# Antibody substitutions against a DUF4177 domain-containing protein

The target is a DUF4177 domain-containing protein from Actinomycetes.

Target sequence (residues unprefixed): MGFLNDAKSDMLKDEAAKAYEKGRKVFTPFLNMPATQRNASSSIDAWAEMIEAVEAEGWTLAEWSVGLDAKGKPQAYPLFRRN

Starting antibody Fv (heavy chain H: and light chain L:, each numbered sequentially): VH: EVQLVESGGGLVQPGGSLRLSCAASGFTLGKRIMNWVRQAPGKGLEWVGEIIFRPNGPTTHYAESVKGRFTISRDDSKNSLYLQMNSLKTEDTAVYYCARLLNLAPGVPDPELNSGPWGQGTTVTVSS VL: DIVMTQTPLSLSVTPGQPASISCKSSQSVVNYNGDIELNWVLQKPGQSPQRLIYEVSNRASGVPDRFSGSGSGTDFTLKISRVEAEDVGVYYCMQDRSLTTFGQGTKLEIK

The two are predicted to dock like this:
Amino acid sequence: MGFLNDAKSDMLKDEAAKAYEKGRKVFTPFLNMPATQRNASSSIDAWAEMIEAVEAEGWTLAEWSVGLDAKGKPQAYPLFRRN
Amino acid sequence: EVQLVESGGGLVQPGGSLRLSCAASGFTLGKRIMNWVRQAPGKGLEWVGEIIFRPNGPTTHYAESVKGRFTISRDDSKNSLYLQMNSLKTEDTAVYYCARLLNLAPGVPDPELNSGPWGQGTTVTVSS
Amino acid sequence: DIVMTQTPLSLSVTPGQPASISCKSSQSVVNYNGDIELNWVLQKPGQSPQRLIYEVSNRASGVPDRFSGSGSGTDFTLKISRVEAEDVGVYYCMQDRSLTTFGQGTKLEIK
């Protein structure tokens, strides 16, 4: 049971705010590669926006791990720590 | 000692407006996610909306049944939550509760009983 | 919206007997952090709603251990091992994953 591939920035912000208010010490969302991302060595703006959205809710990115889904598309597993 | 006290209910005609207040004591509303929930006579609980604190201003979400007519706001200096209700309909007749629906995570201490207080409710009757 | 469906809608139980209430969600109630945002609320006659169970199986403060919650996926259950007179009221499941929604409620009465 995982998150949807194209999780919206607004939904992620709300979840980060809820985790913070619950008193969680870490927030560990799951991020898919955006469907519109070019396969060149360019920034992944959707991931940057998601990181910034979460950090705006009182979190700091502490760890970053990347894997592949069953189709070989990149997935990210950031770990955020409570400020 | 943690309390939510709703006020401002009353009798109003269809098309009218009413503003409900919810005063918090024993904790600070500040960065809390807060909710309005209503219960029509003899019916179940219905979520009305929520307010989420953001640095650039609060974010609000509403049930489809009230979207465009109801507005949730906060006044942190008065430690209070508000529900502005416009274009009222007979279907809006209910007891209105303010509530903190979000629980602390399992194992997190709750020294202020911040998990889940509900107010006693205030009654809104929309009738001609 | 996530629809929460409770069964049964009413129960009449002899004191000391068990009770069980089912709640089904129309879609997943698991958030980004993996928490299962399924809760149970009790409204006793003439009272405001009160928290009973949160995140599937965690009892709120002051809730007796005869209350238990379980479930996974979209199927959840509240059980009362031995019903007492003070348990009378309406039990609601609710989800807080996306735009909070409540089940229809299950009215528990004592025979």
């Amino acid at each position: 049971m995982g998150f949807l591939n194209d999780a919206k920035s607004d939904m992620l912000k709300d979840e980060a705010a809820k985790a913070y208010e619950k008193g969680r010490k870490v927030f560990t969302p799951f991020l898919n590669m955006p469907a519109t991302q070019r396969n060149a060595s360019s920034s992944i703006d959707a991931w940057a926006e998601m990181i910034e959205a979460v950090e705006a809710e009182g979190w700091t990115l502490a760890e970053w791990s990347v894997g592949l889904d069953a189709k070989g598309k990149p997935q990210a597993y950031p770990l955020f720590r409570r400020n | 000692e943690v309390q939510l006290v709703e006020s401002g209910g009353g009798l109003v005609q269809p098309g009218g407006s009413l503003r409900l207040s919810c005063a918090a004591s024993g904790f600070t509303l500040g960065k809390r996610i807060m909710n309005w929930v209503r219960q029509a006579p003899g019916k179940g609980l219905e979520w009305v909306g929520e307010i989420i604190f953001r640095p650039n201003g609060p974010t609000t979400h509403y049930a489809e049944s009230v979207k465009g007519r109801f507005t949730i706001s906060r006044d942190d200096s008065k430690n209070s939550l508000y529900l502005q209700m416009n274009s009222l309909k007979t279907e809006d007749t209910a007891v209105y509760y303010c509530a903190r629906l979000l629980n602390l995570a399992p194992g997190v201490p709750d020294p202020e009983l911040n998990s889940g207080p509900w107010g006693q409710g205030t009654t809104v009757t929309v009738s001609s | 919206d996530i629809v929460m469906t409770q069964t049964p809608l009413s129960l009449s139980v002899t004191p000391g007997q068990p009770a069980s209430i089912s709640c089904k969600s129309s879609q997943s109630v698991v958030n980004y952090n993996g928490d299962i945002e399924l809760n149970w609320v009790l409204q006793k006659p003439g009272q405001s709603p009160q928290r009973l169970i949160y995140e599937v199986s965690n009892r709120a403060s002051g809730v007796p251990d005869r209350f238990s919650g379980s479930g996974s996926g979209t199927d959840f259950t509240l059980k009362i091992s031995r019903v007492e007179a003070e348990d009378v009221g309406v039990y609601y499941c609710m989800q807080d994953r996306s735009l909070t929604t409540f089940g229809q409620g299950t009215k528990l009465e004592i025979k």

All structures and binding effects here are computed, not measured.

## 1. H:L104Q, L:N33L, L:E37D

H:L104 packs against K22, L:E37 salt-bridges K22, and L:N33 touches F27 and hydrogen-bonds to T28. Should this variant be a priority to make?

Prediction: No particular reason; modelled binding is about the same. L:D37 keeps the bridge, H:Q104 only grazes K22, and L:L33 trades hydrogen bonds for packing. The starting design stays.

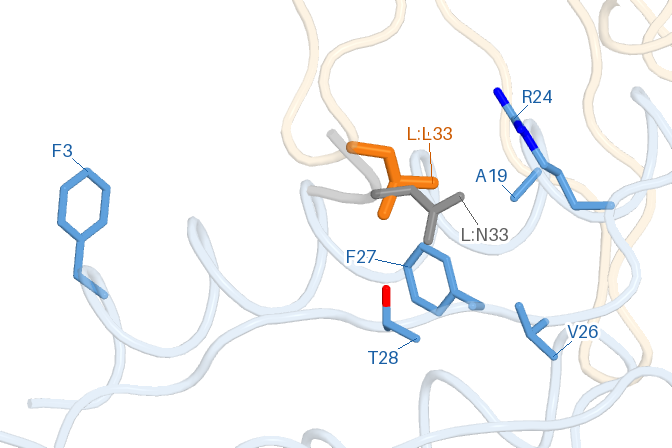
L:N33L near F27 and T28, with the old side chain gray, the new one orange and target residues blue. Each close-up shows one of several predicted models, with close polar atoms joined by dashes; the text goes by what most predictions agree on, which may be fewer bonds.

## 2. L:E55K

L:E55, in CDR-L2, forms salt bridges with K22 and R24. Does binding rise with lysine here?

Prediction: No, it is expected to fall. No reliable bound arrangement emerges, but a positive charge probably repels these basic target residues.

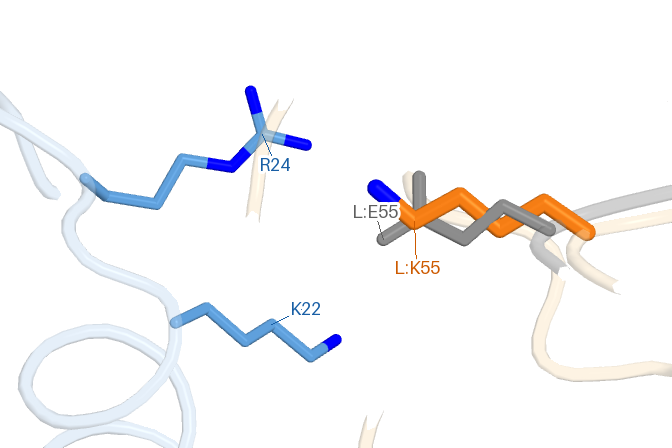
L:E55K with target K22 and R24.

## 3. H:R32S, L:Y32K, L:N33I

H:R32 touches E21, L:Y32 lies against A7, M11, L12, E15 and P29, and L:N33 engages F27 and T28. Gain, loss or wash?

Prediction: Loss. The pose is too uncertain to assign contacts. Removing the aromatic ring from a largely nonpolar patch may contribute.

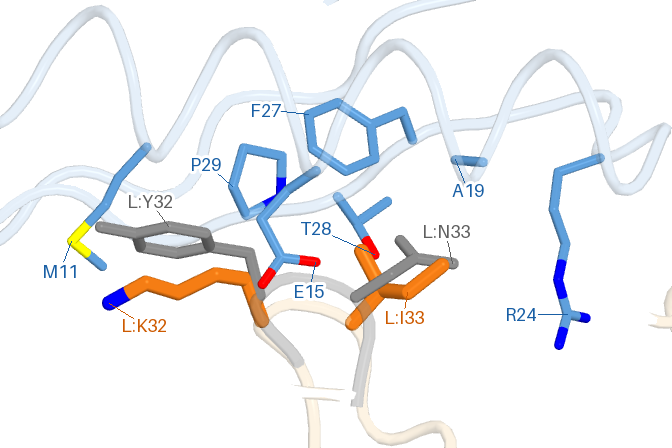
L:Y32K and L:N33I with target M11, E15, F27 and T28.

## 4. H:P55I, H:N103A

H:P55 in CDR-H2 only brushes A56, as H:N103 in CDR-H3 does K22. Do these substitutions make a weaker binder?

Prediction: No, a stronger one is expected, and both carry forward. H:I55 packs against E57, while H:A103 stays peripheral. H:E50 gains a salt bridge to K18, though H:R54 loses its K13 hydrogen bond and E57 bridge. The new contacts may outweigh those losses, but neither substitution can be credited alone.

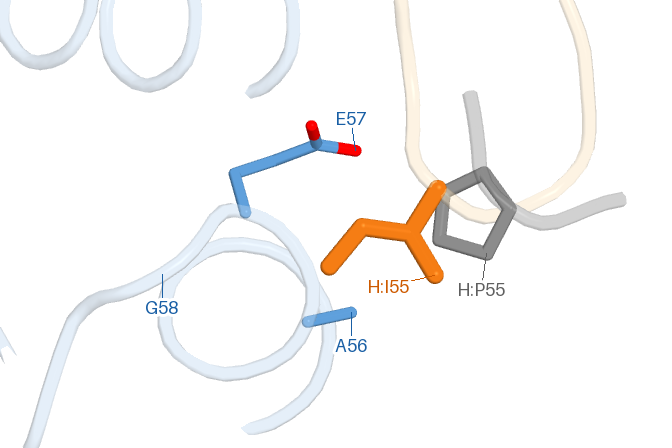
H:P55I with target A56, E57 and G58.

## 5. H:I33T

H:I33, in CDR-H1, rests against K18 and E21 and makes a backbone hydrogen bond to E21. Does threonine deserve priority?

Prediction: Yes; computed binding rises, and H:I33T joins the best design so far. Threonine keeps the backbone bond and adds a side-chain hydrogen bond to E21, while H:R54 regains its E57 bridge. A hydroxyl probably suits the E21 carboxylate better than a hydrocarbon does.

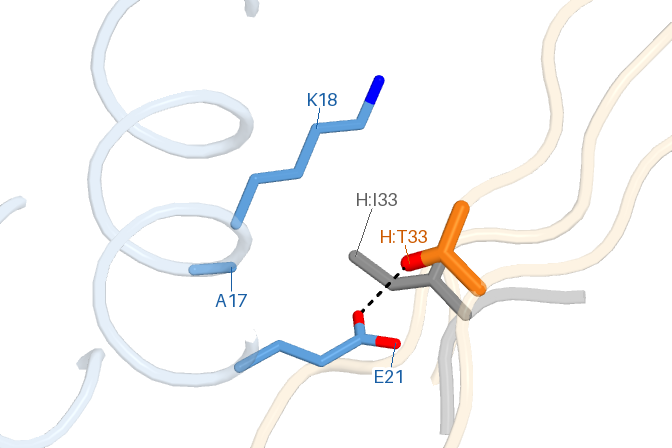
H:I33T with target A17, K18 and E21.

## 6. L:N33L

L:N33, in CDR-L1, touches F27 and hydrogen-bonds to the backbone and side chain of T28. Does binding rise with this substitution alone?

Prediction: No, modelled binding falls. Leucine contacts both residues, but its side chain cannot hydrogen-bond, which is the likely cost. Variant 1 tolerates the same substitution, so that cost seems to depend on context.

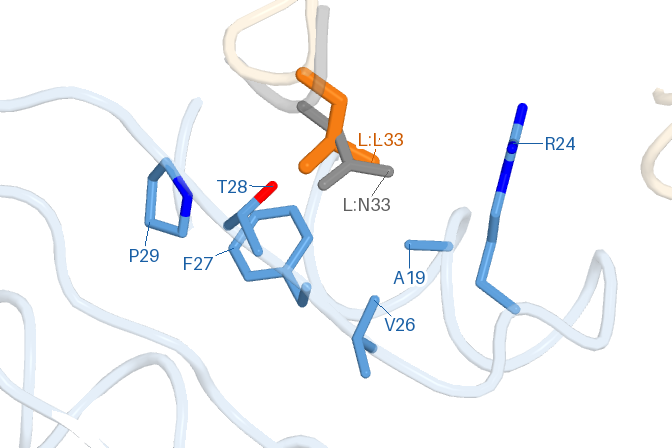
L:N33L with target V26, F27 and T28.

## 7. L:R97S

L:R97, in CDR-L3, forms a salt bridge with E15. Is serine a gain, a loss or a wash?

Prediction: A wash, and it is not kept. Serine scarcely reaches E15, suggesting that the bridge adds little net benefit.

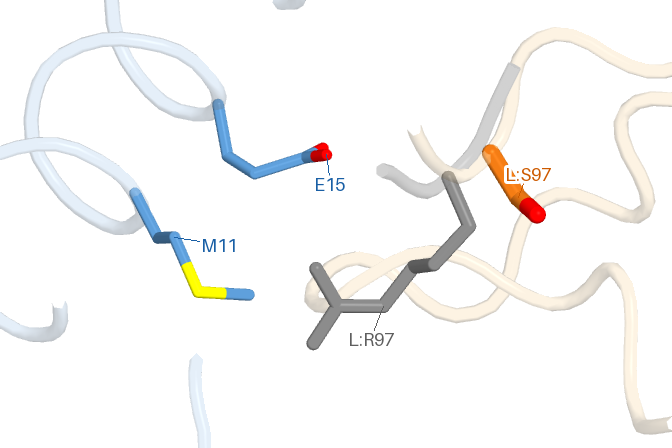
L:R97S with target M11 and E15.

## 8. H:I55T, H:L102N, L:D35T

H:I55 contacts E57, H:L102 sits against K18, E21 and K22, and L:D35 bridges K22 and R24. Is this variant a weaker binder?

Prediction: Yes, it is modelled as weaker. H:T55 hydrogen-bonds to A56 and E57, but H:N102 and L:T35 nearly lose contact with the target. Lost packing and charge pairing around K22 plausibly outweigh the new bonds.

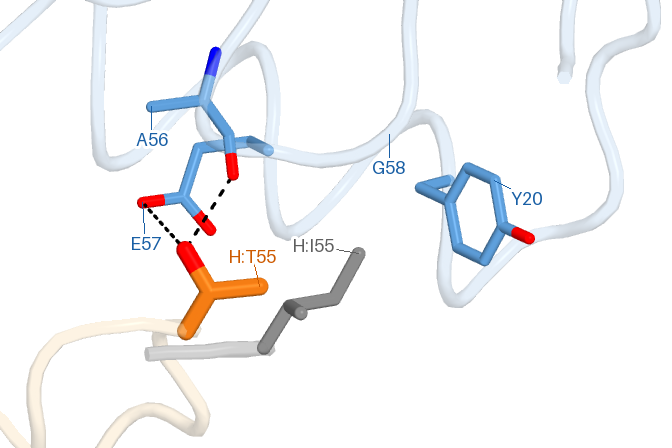
H:I55T with target Y20, A56 and E57.

## 9. L:S98T

L:S98, in CDR-L3, makes only glancing contact with M11. Should threonine be prioritized?

Prediction: No particular reason; computed binding is essentially unchanged, and serine stays. Threonine is just as marginal to the interface, so its extra methyl probably finds little to touch.

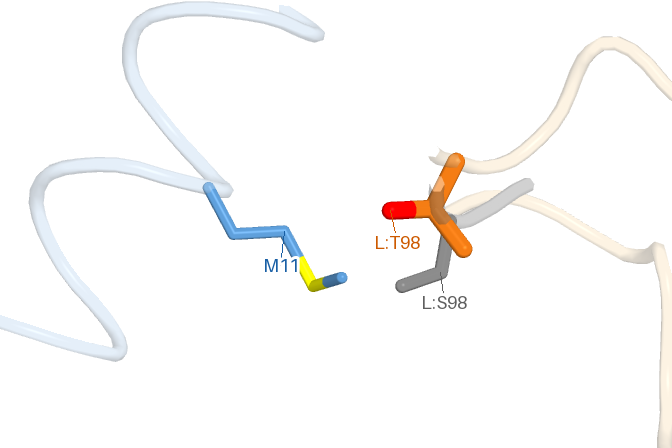
L:S98T with target M11.

## 10. H:I52D, H:N56S, H:V108Y

H:I52 packs against D14 and K18, H:N56 hydrogen-bonds to the A56 backbone, and H:V108 skims K22 and G23. Does binding rise after these substitutions?

Prediction: No, it is expected to fall sharply. H:S56 bonds to E57 and H:Y108 rests on G23, but H:D52 puts a negative charge beside D14. The H:E50 bridge to K18 and the H:H61 hydrogen bond to D14 disappear. Repulsion is a plausible cause, though it is not tested separately.

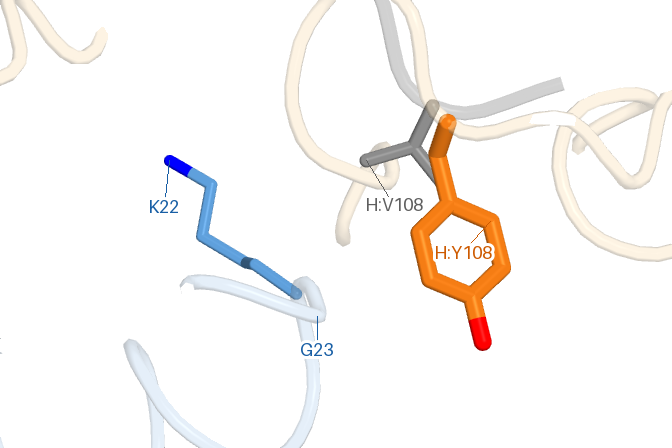
H:V108Y with target K22 and G23.

## 11. H:L102K, L:Y32V

H:L102 contacts K18, E21 and K22. L:Y32 covers M11, L12, E15 and P29, with a backbone hydrogen bond to E15. Quick check: gain, loss or wash?

Prediction: A large loss. H:K102 touches the target's K18 and K22 but loses E21, and L:V32 packs only against E15 and F27. A positive charge among lysines and reduced nonpolar coverage could both hurt.

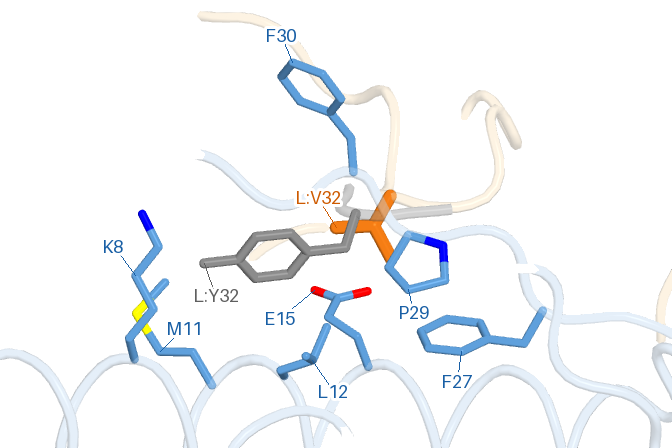
L:Y32V with target M11, L12, E15, F27 and P29.

## 12. H:L102R, L:N33H

H:L102 lies along K18, E21 and K22, while L:N33 touches F27 and bonds to T28. Does this pair weaken the binder?

Prediction: Yes, weaker binding is expected. H:R102 bridges E21 but approaches the positive K18, which loses its contacts with H:E50 and H:I52. L:H33 packs against R24 and F27 without bonding to T28. Either change may be responsible.

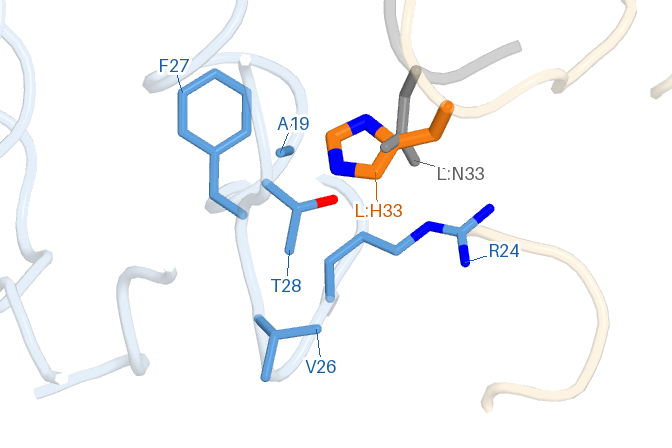
L:N33H with target R24, F27 and T28, the old binder overlaid on the new pose.

## 13. L:N33T, L:D35Q, L:D96R

L:N33 engages F27 and T28, L:D35 bridges K22 and R24, and L:D96 grazes K18. Is this variant worth prioritizing?

Prediction: Not especially; modelled binding holds about level, and nothing carries forward. L:T33 packs against F27 and T28 and makes a backbone hydrogen bond to E15, while L:Y32 gains one to F30. However, L:Q35 loses the bridges and L:R96 brings like charge near K18. The contacts do not clearly explain this tolerance.

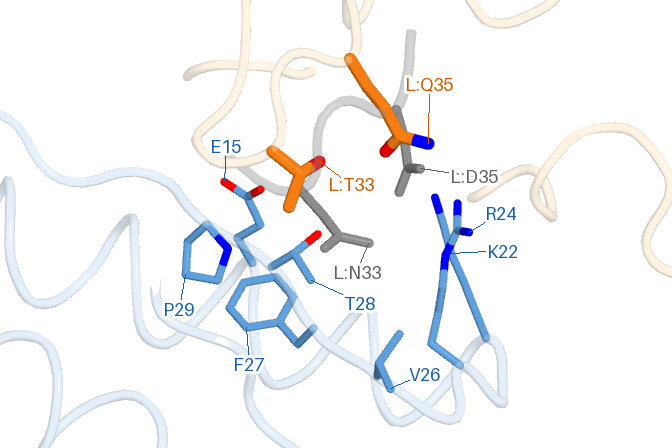
L:N33T and L:D35Q with target E15, K22, R24, F27 and T28.

## 14. H:R32W, H:I52Y

H:R32 now hardly reaches E21, and H:I52 packs against D14 and K18. Does binding rise with aromatics at both positions?

Prediction: No, computed binding falls steeply. H:W32 packs against E21, but H:Y52 retains only D14. As in variant 10, H:E50 loses K18 and H:H61 loses its D14 bond, so added bulk may disturb this cluster.

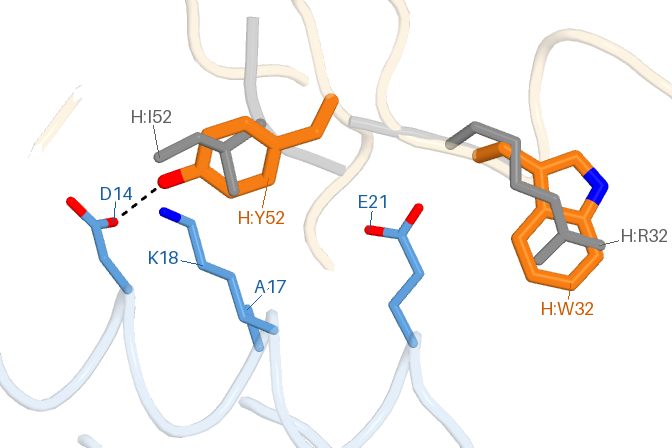
H:I52Y and H:R32W with target D14, K18 and E21.

## 15. H:L102R

H:L102, in CDR-H3, nestles against K18, E21 and K22. Is arginine alone a gain, a loss or a wash?

Prediction: A loss. Arginine keeps the packing and bridges E21, but sits close to K18, which switches its salt bridge from H:E50 to L:E37 and leaves H:I52. An uncharged side chain probably fits better along the hydrocarbon stems of these oppositely charged target residues.

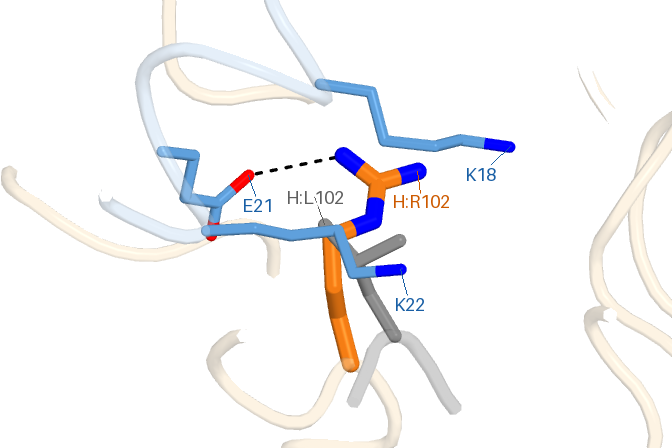
H:L102R with target K18, E21 and K22.

## 16. H:L102P

The same leucine spans K18, E21 and K22 on the target helix. Does proline make a weaker binder?

Prediction: Yes, a much weaker one is expected. Proline makes no consistent target contact. It lacks leucine's reach, and its ring may also distort CDR-H3.

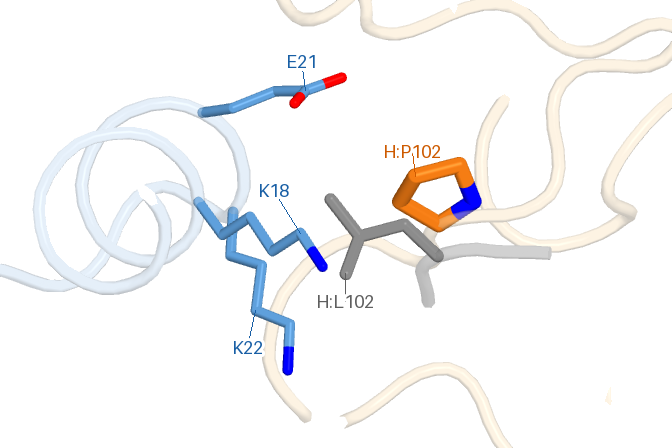
H:L102P with target K18, E21 and K22.

## 17. H:L104I

H:L104, also in CDR-H3, leans on K22. Should isoleucine take priority?

Prediction: No particular reason; computed binding is much the same, and leucine stays. Isoleucine preserves the K22 contact, probably because it offers a similar nonpolar surface.

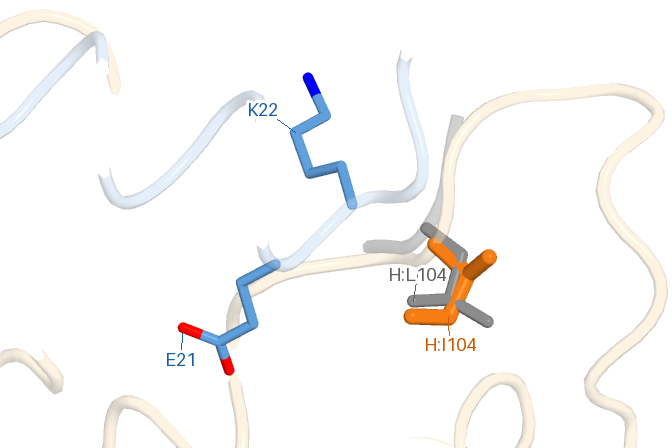
H:L104I with target E21 and K22.

## 18. H:N56S, H:A105S, L:Y32F

H:N56 bonds to the A56 backbone. H:A105 touches K22 and R24 and shares a backbone hydrogen bond with K22. L:Y32 covers M11, L12, E15 and P29. Does binding rise after these substitutions?

Prediction: Yes, modelled binding rises, and all three are kept. H:S56 hydrogen-bonds to K13 and E57, H:S105 retains the backbone bond, and L:F32 preserves tyrosine's contacts. H:R54 swaps its E57 bridge for one to D10, and L:E55 loses its R24 bridge. The new polar contacts may help, but individual contributions are unresolved.

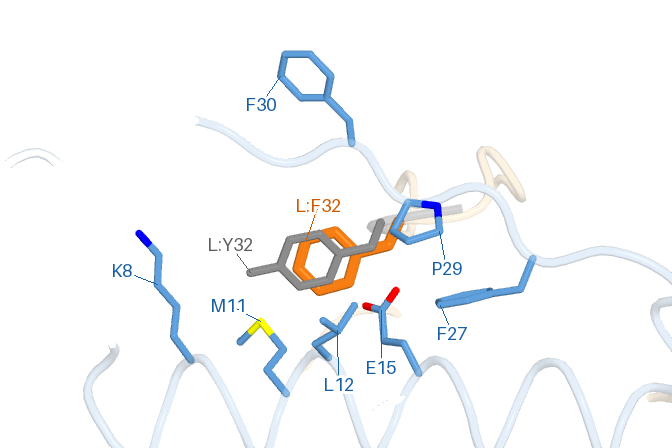
L:Y32F with target M11, L12, E15 and P29.

## What this target wants from a binder

Variant 18 is the best overall, carrying H:I33T, H:P55I, H:N56S, H:N103A, H:A105S and L:Y32F. It is predicted to bind far better than the start, with moderate confidence in its interface.

Final sequence: VH: EVQLVESGGGLVQPGGSLRLSCAASGFTLGKRTMNWVRQAPGKGLEWVGEIIFRISGPTTHYAESVKGRFTISRDDSKNSLYLQMNSLKTEDTAVYYCARLLALSPGVPDPELNSGPWGQGTTVTVSS VL: DIVMTQTPLSLSVTPGQPASISCKSSQSVVNFNGDIELNWVLQKPGQSPQRLIYEVSNRASGVPDRFSGSGSGTDFTLKISRVEAEDVGVYYCMQDRSLTTFGQGTKLEIK

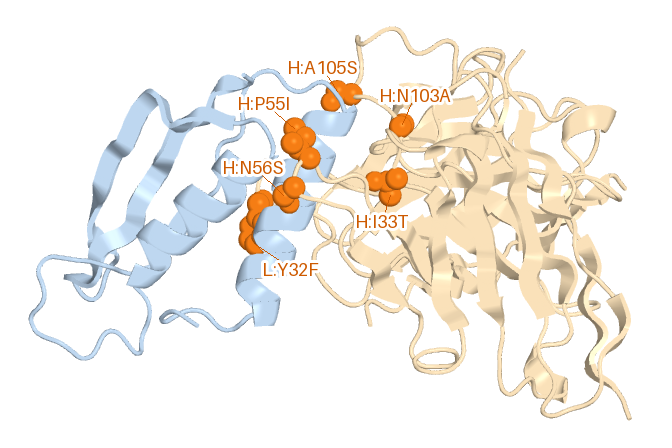
The final complex, with the target pale blue, the binder pale orange and side chains that differ from the start as orange spheres.

Along the target helix bearing D14, K18, E21 and K22, the predictions favor aliphatic packing from H:I52 and H:L102, a small hydrogen-bonding side chain at H:T33, and an undisturbed salt bridge from H:E50 to K18. They favor an aromatic ring at L:F32 over M11, L12 and P29, and asparagine over leucine at L:N33 beside T28. Near E57, nonpolar H:I55 and polar H:S56 are favored, although they, like H:I52 and L:F32, are judged only through combined substitutions.

Acidic L:D35, L:E37 and L:E55 complement the basic patch at K22 and R24, though not every bridge appears essential. H:L104, L:R97 and L:S98 tolerate the substitutions tried. The predictions argue against positive charge at L:E55 or H:L102 and proline at H:L102 and, less directly, against an acid or bulky ring at H:I52 or removing the ring at L:F32.